# Mutating a minibinder against a Gemmatimonadota methyltransferase

The target is a methyltransferase, or possibly one domain of it, from a Gemmatimonadota bacterium.

Target sequence: MREVHNDDNSDWSVAYRLFPGDVAYVWSPGGDQSVDFYNSIVASAFEIRYQIIWVKSNAPIGRGHYHVRHEPCWYAVRKDATAEWIGDRSQNTVWEIARNSKNETGHSTQKPLECMERPIRNHAGDVYDPFVGSGTTLIAAERQQRRCFAVELDPGYCDVAVRRWEEATGGQAQRQAAG

Starting binder sequence: MSEKNKVRIYLVRIEKDENGKYQVGMLKYEPNKKGEFSVKYLYKNLSYEEAKKRLIELAEELIELFKKEK

Predicted starting complex, target first:
């Protein structure tokens, strides 16, 4: 099996490179892949300020010598811009947040809500997410009363994201065309 | 805080229909409509390559909306 992410998908890179905000939180896999993300961020005229580490409540059983218990996130601000920080100054870069426990839809790799909500809570302004996936960012933005501008490139995730948002916000049951 | 913006979510998305063709559009949510999304499919009956082009165009439009709506 090979990596099919973006080796043949340069057309989608425009969504990454045209990020309109001045503050970016970029979640990545750990290890050497996090370096690739680092380089892409810096190449886009951002300055990395911190690496944030999400520490999970426990480690999933893996196949390697160590069981991975964290995920990194690059906190970056566009060169010569302000962060628009509105959070308090007692926070740190190690985020101990429990994993999602149940009620998974399809794949069980979505991040806890707080991983997305904390960045939104700490900065002023609207939210842009070019890879909204299953919609955690939509829920987080709504809870913080921010507008959300999102793109989803995978047809399979679009309906999941809308359904999750409706369930989390108490929205009404959706209509069925073939009811 | 009277008539603030009425759209809370803009979602640009691509969908594959039952015939294997693609459609690309923008979903909008307005909180005063009882939690319903209005879905606007701007381009229908597309090949995958055509859908990619339209998706990029809509994403660029979304980015401009983001910048103007500060």
């Amino acid at each position: 099996m090979r990596e099919v992410h973006n080796d043949d998908n340069s057309d989608w890179s425009v969504a990454y490179r045209l990020f309109p905000g001045d503050v970016a939180y970029v979640w990545s896999p750990g290890g050497d892949q996090s370096v690739d993300f680092y380089n892409s961020i810096v190449a886009s005229a951002f300055e990395i300020r911190y690496q944030i580490i999400w520490v999970k409540s426990n480690a999933p059983i893996g196949r390697g010598h160590y069981h991975v218990r964290h995920e990194p996130c690059w906190y970056a601000v566009r060169k010569d811009a302000t962060a628009e920080w509105i959070g308090d100054r007692s926070q740190n870069t190690v985020w101990e947040i429990a994993r999602n426990s149940k009620n998974e839809t399809g794949h069980s790799t979505q991040k806890p809500l707080e991983c997305m909500e904390r960045p939104i809570r700490n900065h002023a302004g609207d939210v842009y997410d070019p890879f909204v996936g299953s919609g955690t960012t939509l829920i987080a933005a709504e809870r913080q009363q921010r507008r959300c501008f999102a793109v989803e490139l995978d047809p399979g995730y679009c309906d999941v994201a809308v359904r999750r948002w409706e369930e989390a916000t108490g929205g009404q049951a959706q209509r069925q065309a073939a009811g | 805080m009277s008539e603030k913006n009425k759209v809370r979510i803009y979602l640009v998305r691509i969908e594959k229909d039952e015939n294997g063709k693609y459609q690309v559009g923008m979903l909008k949510y307005e909180p005063n409509k009882k939690g319903e999304f209005s879905v606007k499919y701007l381009y229908k009956n597309l090949s995958y390559e055509e859908a990619k082009k339209r998706l990029i165009e809509l994403a660029e439009e979304l980015i401009e909306l983001f910048k103007k709506e500060k």

All structures and binding changes here are a computational model's predictions, not measurements.

Step 1. What happens when the binder takes R to F at position 8, in strand 1, and K to A at position 52, in the helix? Result: The variant ranks far lower than the starting design, which remains the parent. Binder R8 and K52 form salt bridges with target E142 and D11, respectively, which neither replacement can do. Losing these charge pairs may be responsible, but the variant cannot be placed reliably on the target.

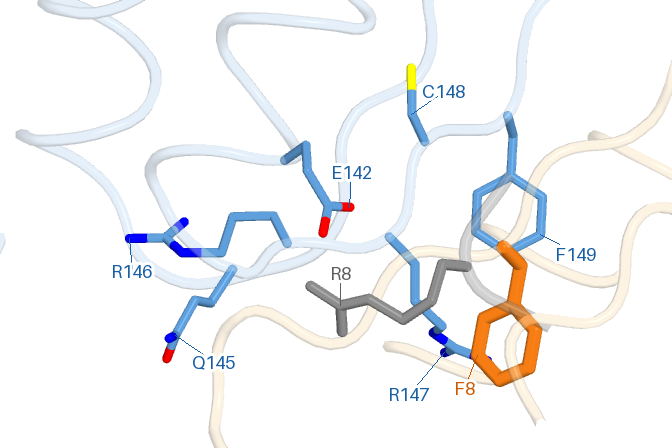
R to F at position 8, overlaid on the parent's pose near target E142 and C148, with the old side chain gray, the new one orange and target residues blue. Throughout, dashed lines are the polar contacts of just the one model drawn; only those that persist from model to model count as bonds in the text.

Step 2. How does the binder fare with I to Y at position 56 and I to L at position 63, both in the helix? Result: It ranks higher and becomes the parent. Where I56 rests on target W12, Y56 hydrogen-bonds to target D11 and lies against V14, L18 and L153. Binder L63 keeps target L18, P20 and Y128 and adds F149. Tyrosine's ring and hydroxyl seem suited to a nonpolar patch with an acidic edge, though either mutation could supply the gain.

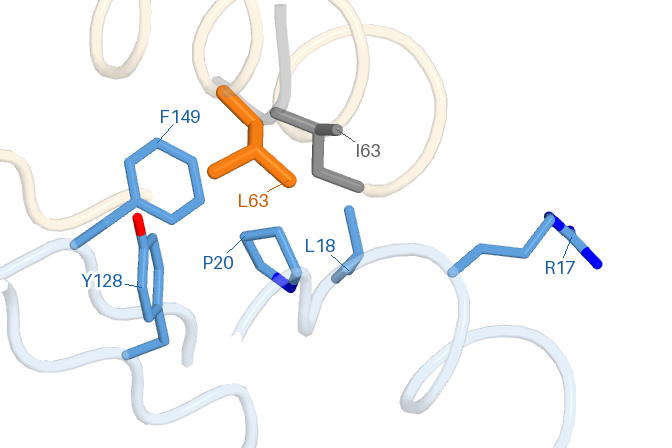
I to L at position 63 near target L18, P20, Y128 and F149, with the old binder overlaid on the new pose.

Step 3. What follows from R to E at position 13, in strand 1, and A to M at position 59, in the helix? Result: This pair ranks far lower. In the parent, R13 forms a salt bridge with target D159, and A59 touches target L18. Glutamate might repel that aspartate and methionine might crowd the helix face, but the new arrangement is too uncertain to tell.

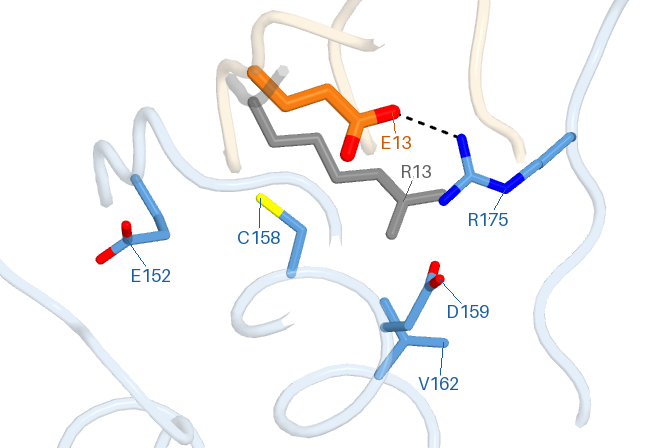
R to E at position 13, beside target C158, D159 and R175.

Step 4. Where do E to Y at position 15, in strand 1, and Y to E at position 41, in strand 3, leave the design? Result: It ranks far lower than the parent. Binder E15 sits near the like charge of target D159 but also pairs with target R175, to which binder Y41 hydrogen-bonds. Afterward, Y15 only grazes target P155, E41 has no lasting partner, and the binder shifts. Losing both links to R175 probably outweighs any relief from repulsion.

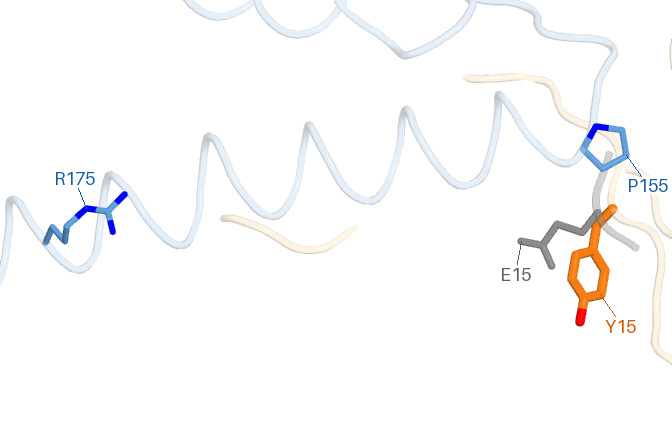
E to Y at position 15, with target P155 and R175.

Step 5. What is the effect of L to F at position 27, in strand 2, with L to M at position 63, in the helix? Result: The design ranks far lower. Binder F27 meets target V162 more fully than leucine does, but binder M63 and A59 both lose target L18. A less well seated helix may be the cause, although the mutations are not tested separately.

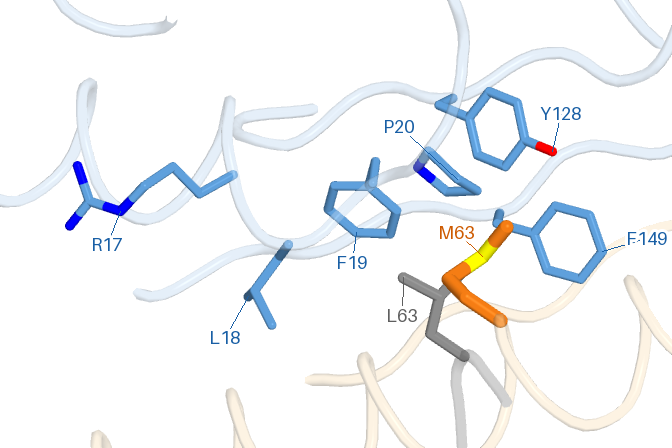
L to M at position 63, among target L18, P20, Y128 and F149.

Step 6. How do K to E at position 40, in strand 3, and Y to H at position 56, in the helix, compare with the parent? Result: Together they rank far lower. Binder K40 only brushes target A177 and G179, whereas Y56 engages target D11, V14, L18 and L153. Neither replacement holds a consistent contact. The smaller, more polar histidine seems a poor substitute on that largely hydrophobic patch.

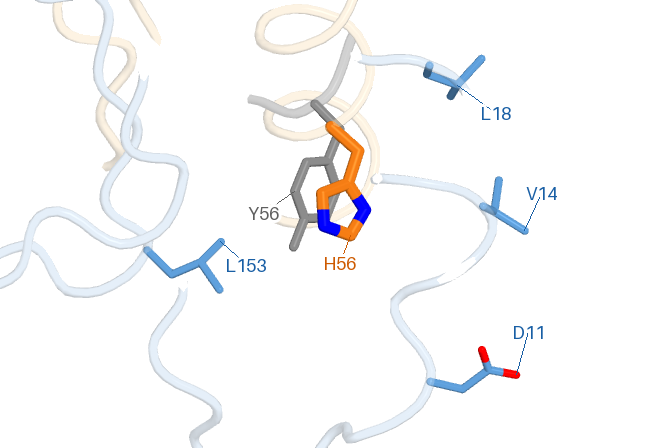
Y to H at position 56, near target D11, V14, L18 and L153.

Step 7. What comes of F to R at position 37, in strand 3, and Y to I at position 48, in the helix? Result: The variant ranks lower. Binder R37 still touches target W165 but gives up phenylalanine's contact with target A173 and its backbone hydrogen bond with Q174. Binder I48, having no hydroxyl, loses tyrosine's hydrogen bond to the target L153 backbone. Either loss could matter.

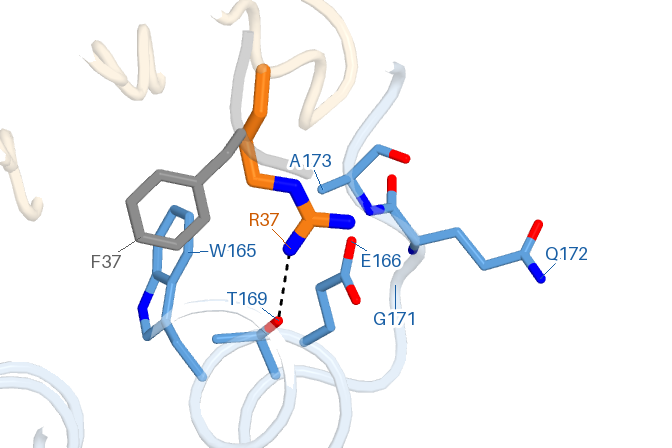
F to R at position 37, beside target W165, Q172 and A173.

Step 8. How does the binder respond to L to V at position 11, in strand 1, and L to F at position 63, in the helix? Result: It ranks far lower. The shorter V11 trades target A150 for L138. Binder F63 keeps target P20, Y128 and F149 but loses L18, as methionine does, suggesting that a branched aliphatic side chain fits this spot better.

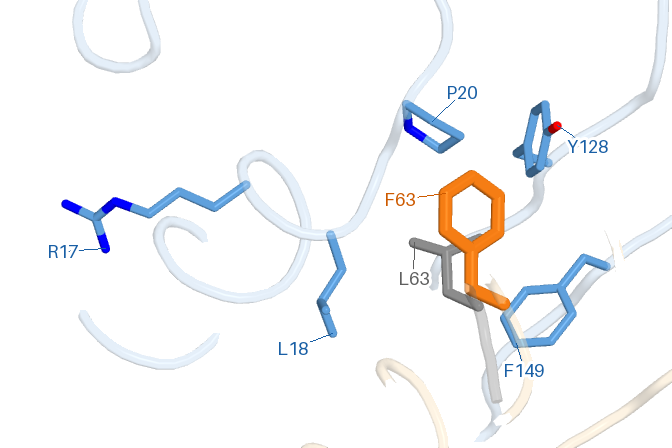
L to F at position 63, among target L18, P20, Y128 and F149.

Step 9. What do F to A at position 66, in the helix, and K to Q at position 70, in the tail, do? Result: They leave the design ranking far lower. Binder F66 spans target D126, Y128, R147, C148 and F149, while alanine reaches only F149. At position 70, a salt bridge with target D126 becomes a hydrogen bond. Removing the ring's broad packing is a plausible cost, perhaps compounded by the lost charge.

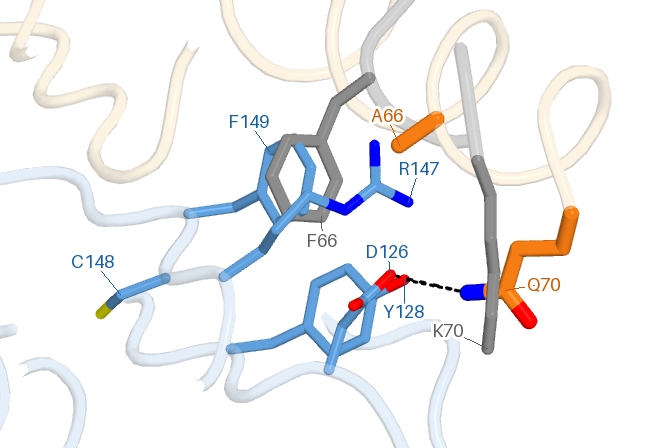
F to A at position 66 and K to Q at position 70, with target D126, Y128, R147 and F149.

Step 10. What if the helix carries Y to E at position 56 and F to Y at position 66? Result: The variant ranks far lower. Binder E56 forms a salt bridge with target R17 but leaves D11, V14, L18 and L153. Binder Y66 touches target P20 and F149, losing D126, Y128, R147 and C148. Added polarity may unsettle either site, and the new charge pair does not make up the difference.

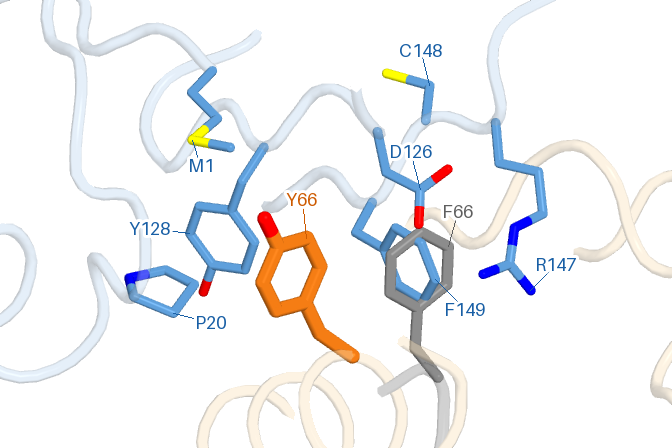
F to Y at position 66, near target P20, D126, Y128 and F149.

Step 11. How does the design place with L to F at position 11, in strand 1, and L to F at position 62, in the helix? Result: It ranks about level, and the parent is kept. Binder F11 reaches beyond target A150 to V132, L138, E152, C158, A161 and V162. Meanwhile, F62 has less contact with target F149 than leucine does, and backbone bonds to target E152 and Q172 disappear. The gains and losses may cancel.

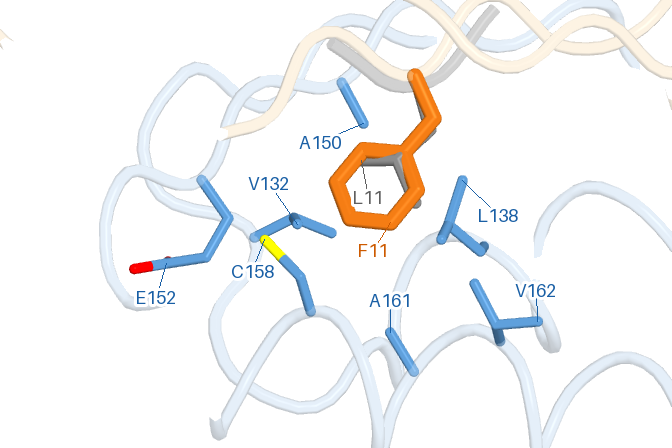
L to F at position 11, among target V132, L138, A150 and V162.

Step 12. What happens with V to A at position 12, in strand 1, and Y to F at position 29, in strand 2? Result: The pair ranks lower. Binder A12 retains the backbone bonds to target A150 and E152 and adds V151, while F29 keeps target W165 and adds V162. These local contacts do not explain the drop, though elsewhere binder I14 loses its backbone bond with target E152.

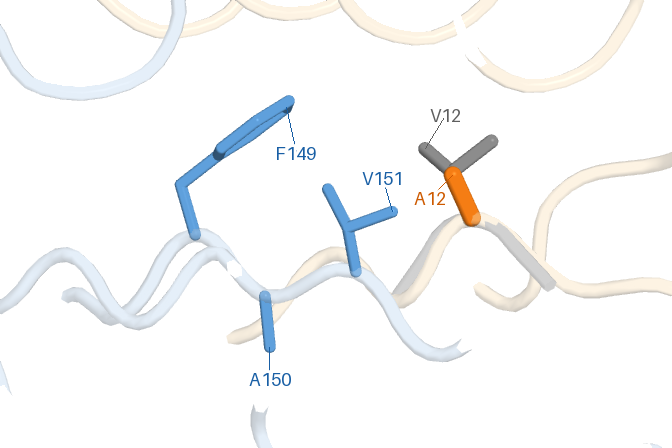
V to A at position 12, alongside target F149, A150 and V151.

Step 13. How do Y to R at position 29, in strand 2, and E to K at position 69, at the helix end, fare? Result: They rank lower than the parent. Binder R29 keeps target W165 and gains a salt bridge with E142. Position 69 goes from skimming target R147 to hydrogen-bonding it through the binder backbone. However, binder Y48 loses its bond to target L153 and Y56 loses target L18, which may outweigh the additions.

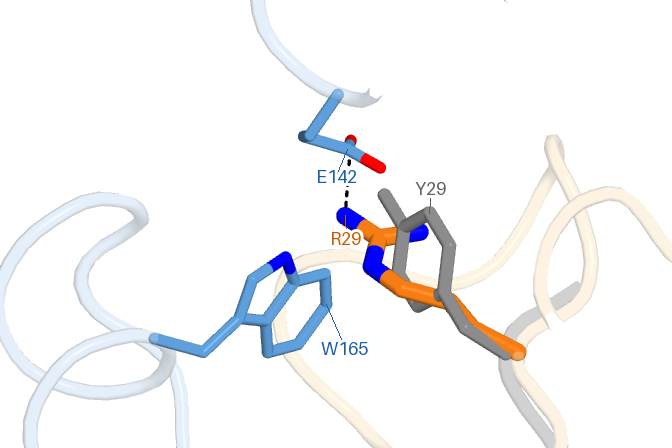
Y to R at position 29, with target E142 and W165.

Step 14. What follows from L to S at position 11, in strand 1, and Y to M at position 56, in the helix? Result: The design ranks far lower. No dependable placement emerges, so only the parent's contacts offer clues. Serine would put a small polar group where leucine meets target A150, and methionine lacks the hydroxyl that tyrosine offers target D11.

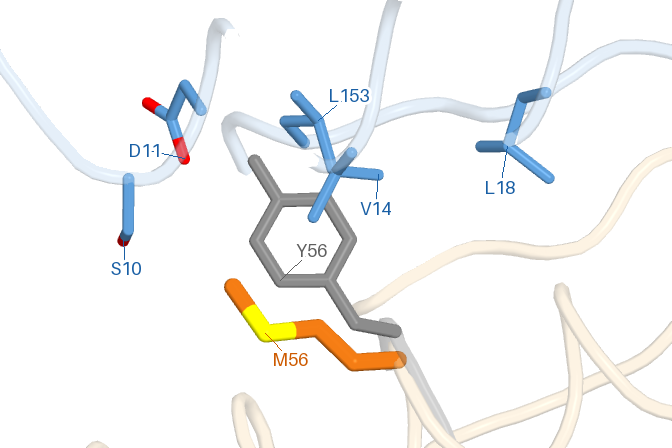
Y to M at position 56, near target D11, V14, L18 and L153.

Step 15. What if strand 1 carries R to F at position 13 and I to V at position 14? Result: The variant ranks higher and takes over as parent. Binder F13 stays against target C158, giving up the salt bridge with D159 but also removing a positive charge near target R175. Binder V14 preserves isoleucine's backbone bond with target E152 and its contact with L153. Reduced repulsion may help, though neither mutation is isolated.

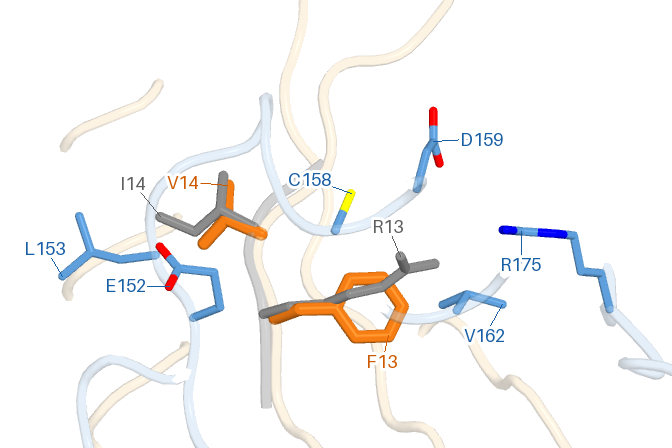
R to F at position 13 and I to V at position 14, with target E152, L153, C158, D159 and R175.

Step 16. Where do V to I at position 39, in strand 3, and K to Q at position 70, in the tail, leave the binder? Result: Its rank is essentially unchanged, so neither is carried forward. Binder I39 keeps the backbone bonds with target Q174 and Q176 and adds packing against V162, A173 and R175. Q70 again replaces the salt bridge to target D126 with a hydrogen bond. Its tolerance here points toward position 66 as the main cost in step 9.

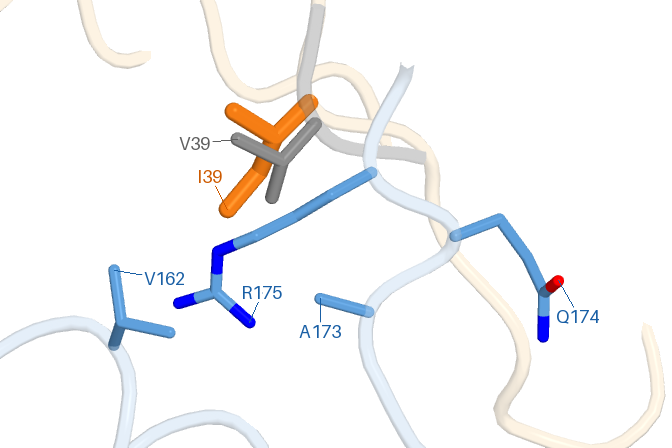
V to I at position 39, beside target V162, A173, Q174 and R175.

Step 17. What is the effect of I to V at position 9, in strand 1, with Y to H at position 41, in strand 3? Result: This design ranks higher and is the new parent. Binder V9 keeps target W165 but releases L138 and C148. H41 loses tyrosine's hydrogen bond to target R175 and only skims that region. These losses do not explain the gain, though new contacts from binder Y29 and G35 to target T169 may contribute.

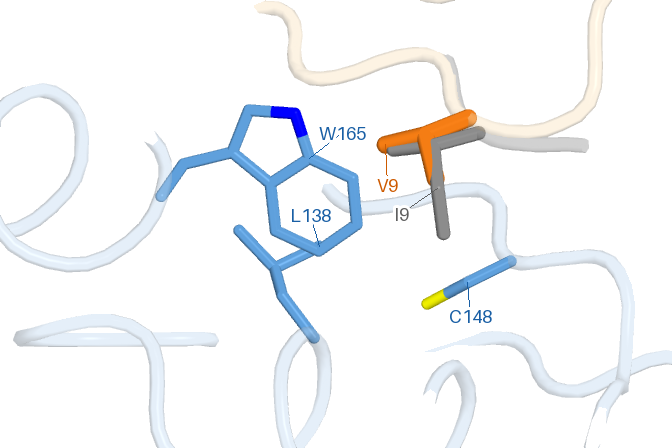
I to V at position 9, near target L138, C148 and W165.

Step 18. How does the binder fare with Y to F at position 10, in strand 1, and F to L at position 37, in strand 3? Result: It ranks far lower. Position 10 keeps its backbone bonds with target C148 and A150 and its packing against F149. Binder L37 retains only target W165, losing V162, E166, A173 and the backbone pairing with Q172 and Q174. That makes the missing ring at 37 the likelier cause.

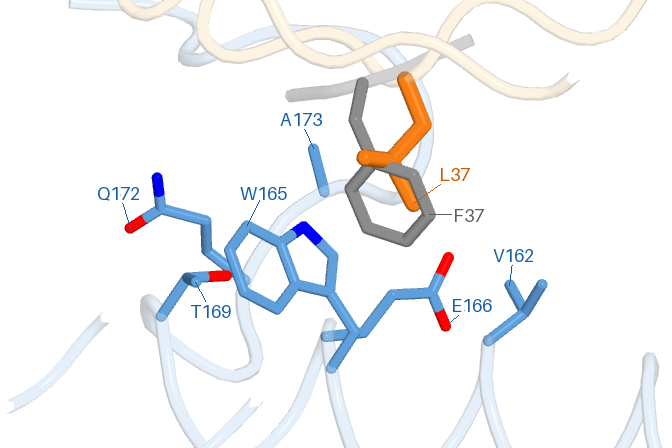
F to L at position 37, among target V162, W165, E166 and A173.

The best design is the one from step 17, which ranks far higher than the start. It carries the mutations of steps 2, 15 and 17, giving the binder V9, F13, V14, H41, Y56 and L63.

Final binder sequence: MSEKNKVRVYLVFVEKDENGKYQVGMLKYEPNKKGEFSVKHLYKNLSYEEAKKRLYELAEELLELFKKEK

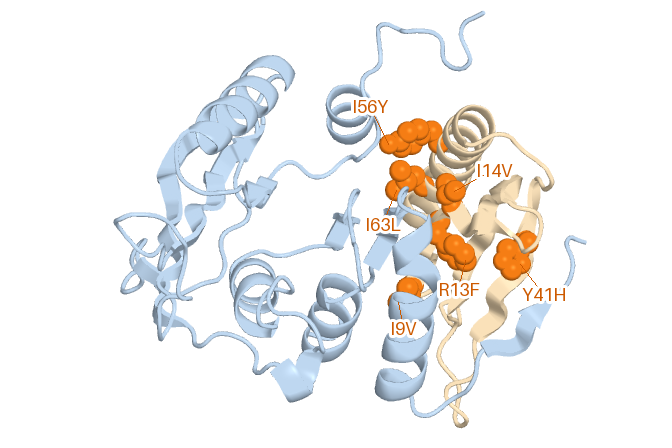
The final complex, with the target pale blue, the binder pale orange and side chains that differ from the start as orange spheres.

For this target, the predictions favor a binder that pairs backbones along two edges: positions 8 to 14 with target C148, A150 and E152, and positions 37 and 39 with target Q172, Q174 and Q176. They favor phenylalanine at 37 against target W165 and its neighbors. The preferred helix presents tyrosine at 56 to target V14 and L153, leucine at 63 to target L18, Y128 and F149, and phenylalanine at 66 to target Y128, R147 and F149. The best design also keeps positive charges at 8 and 52 opposite target E142 and D11, with valines at 9 and 14 and an uncharged ring at 13.

Because the mutations come in pairs, individual preferences remain inferences. Still, the predictions argue against shrinking position 11, placing an acid at 13, substituting histidine, glutamate or methionine at 56, using methionine or phenylalanine at 63, or replacing the phenylalanines at 37 and 66. Extra packing or a new salt bridge does not by itself promise stronger predicted binding, especially when backbone pairing or helix contacts are lost in exchange.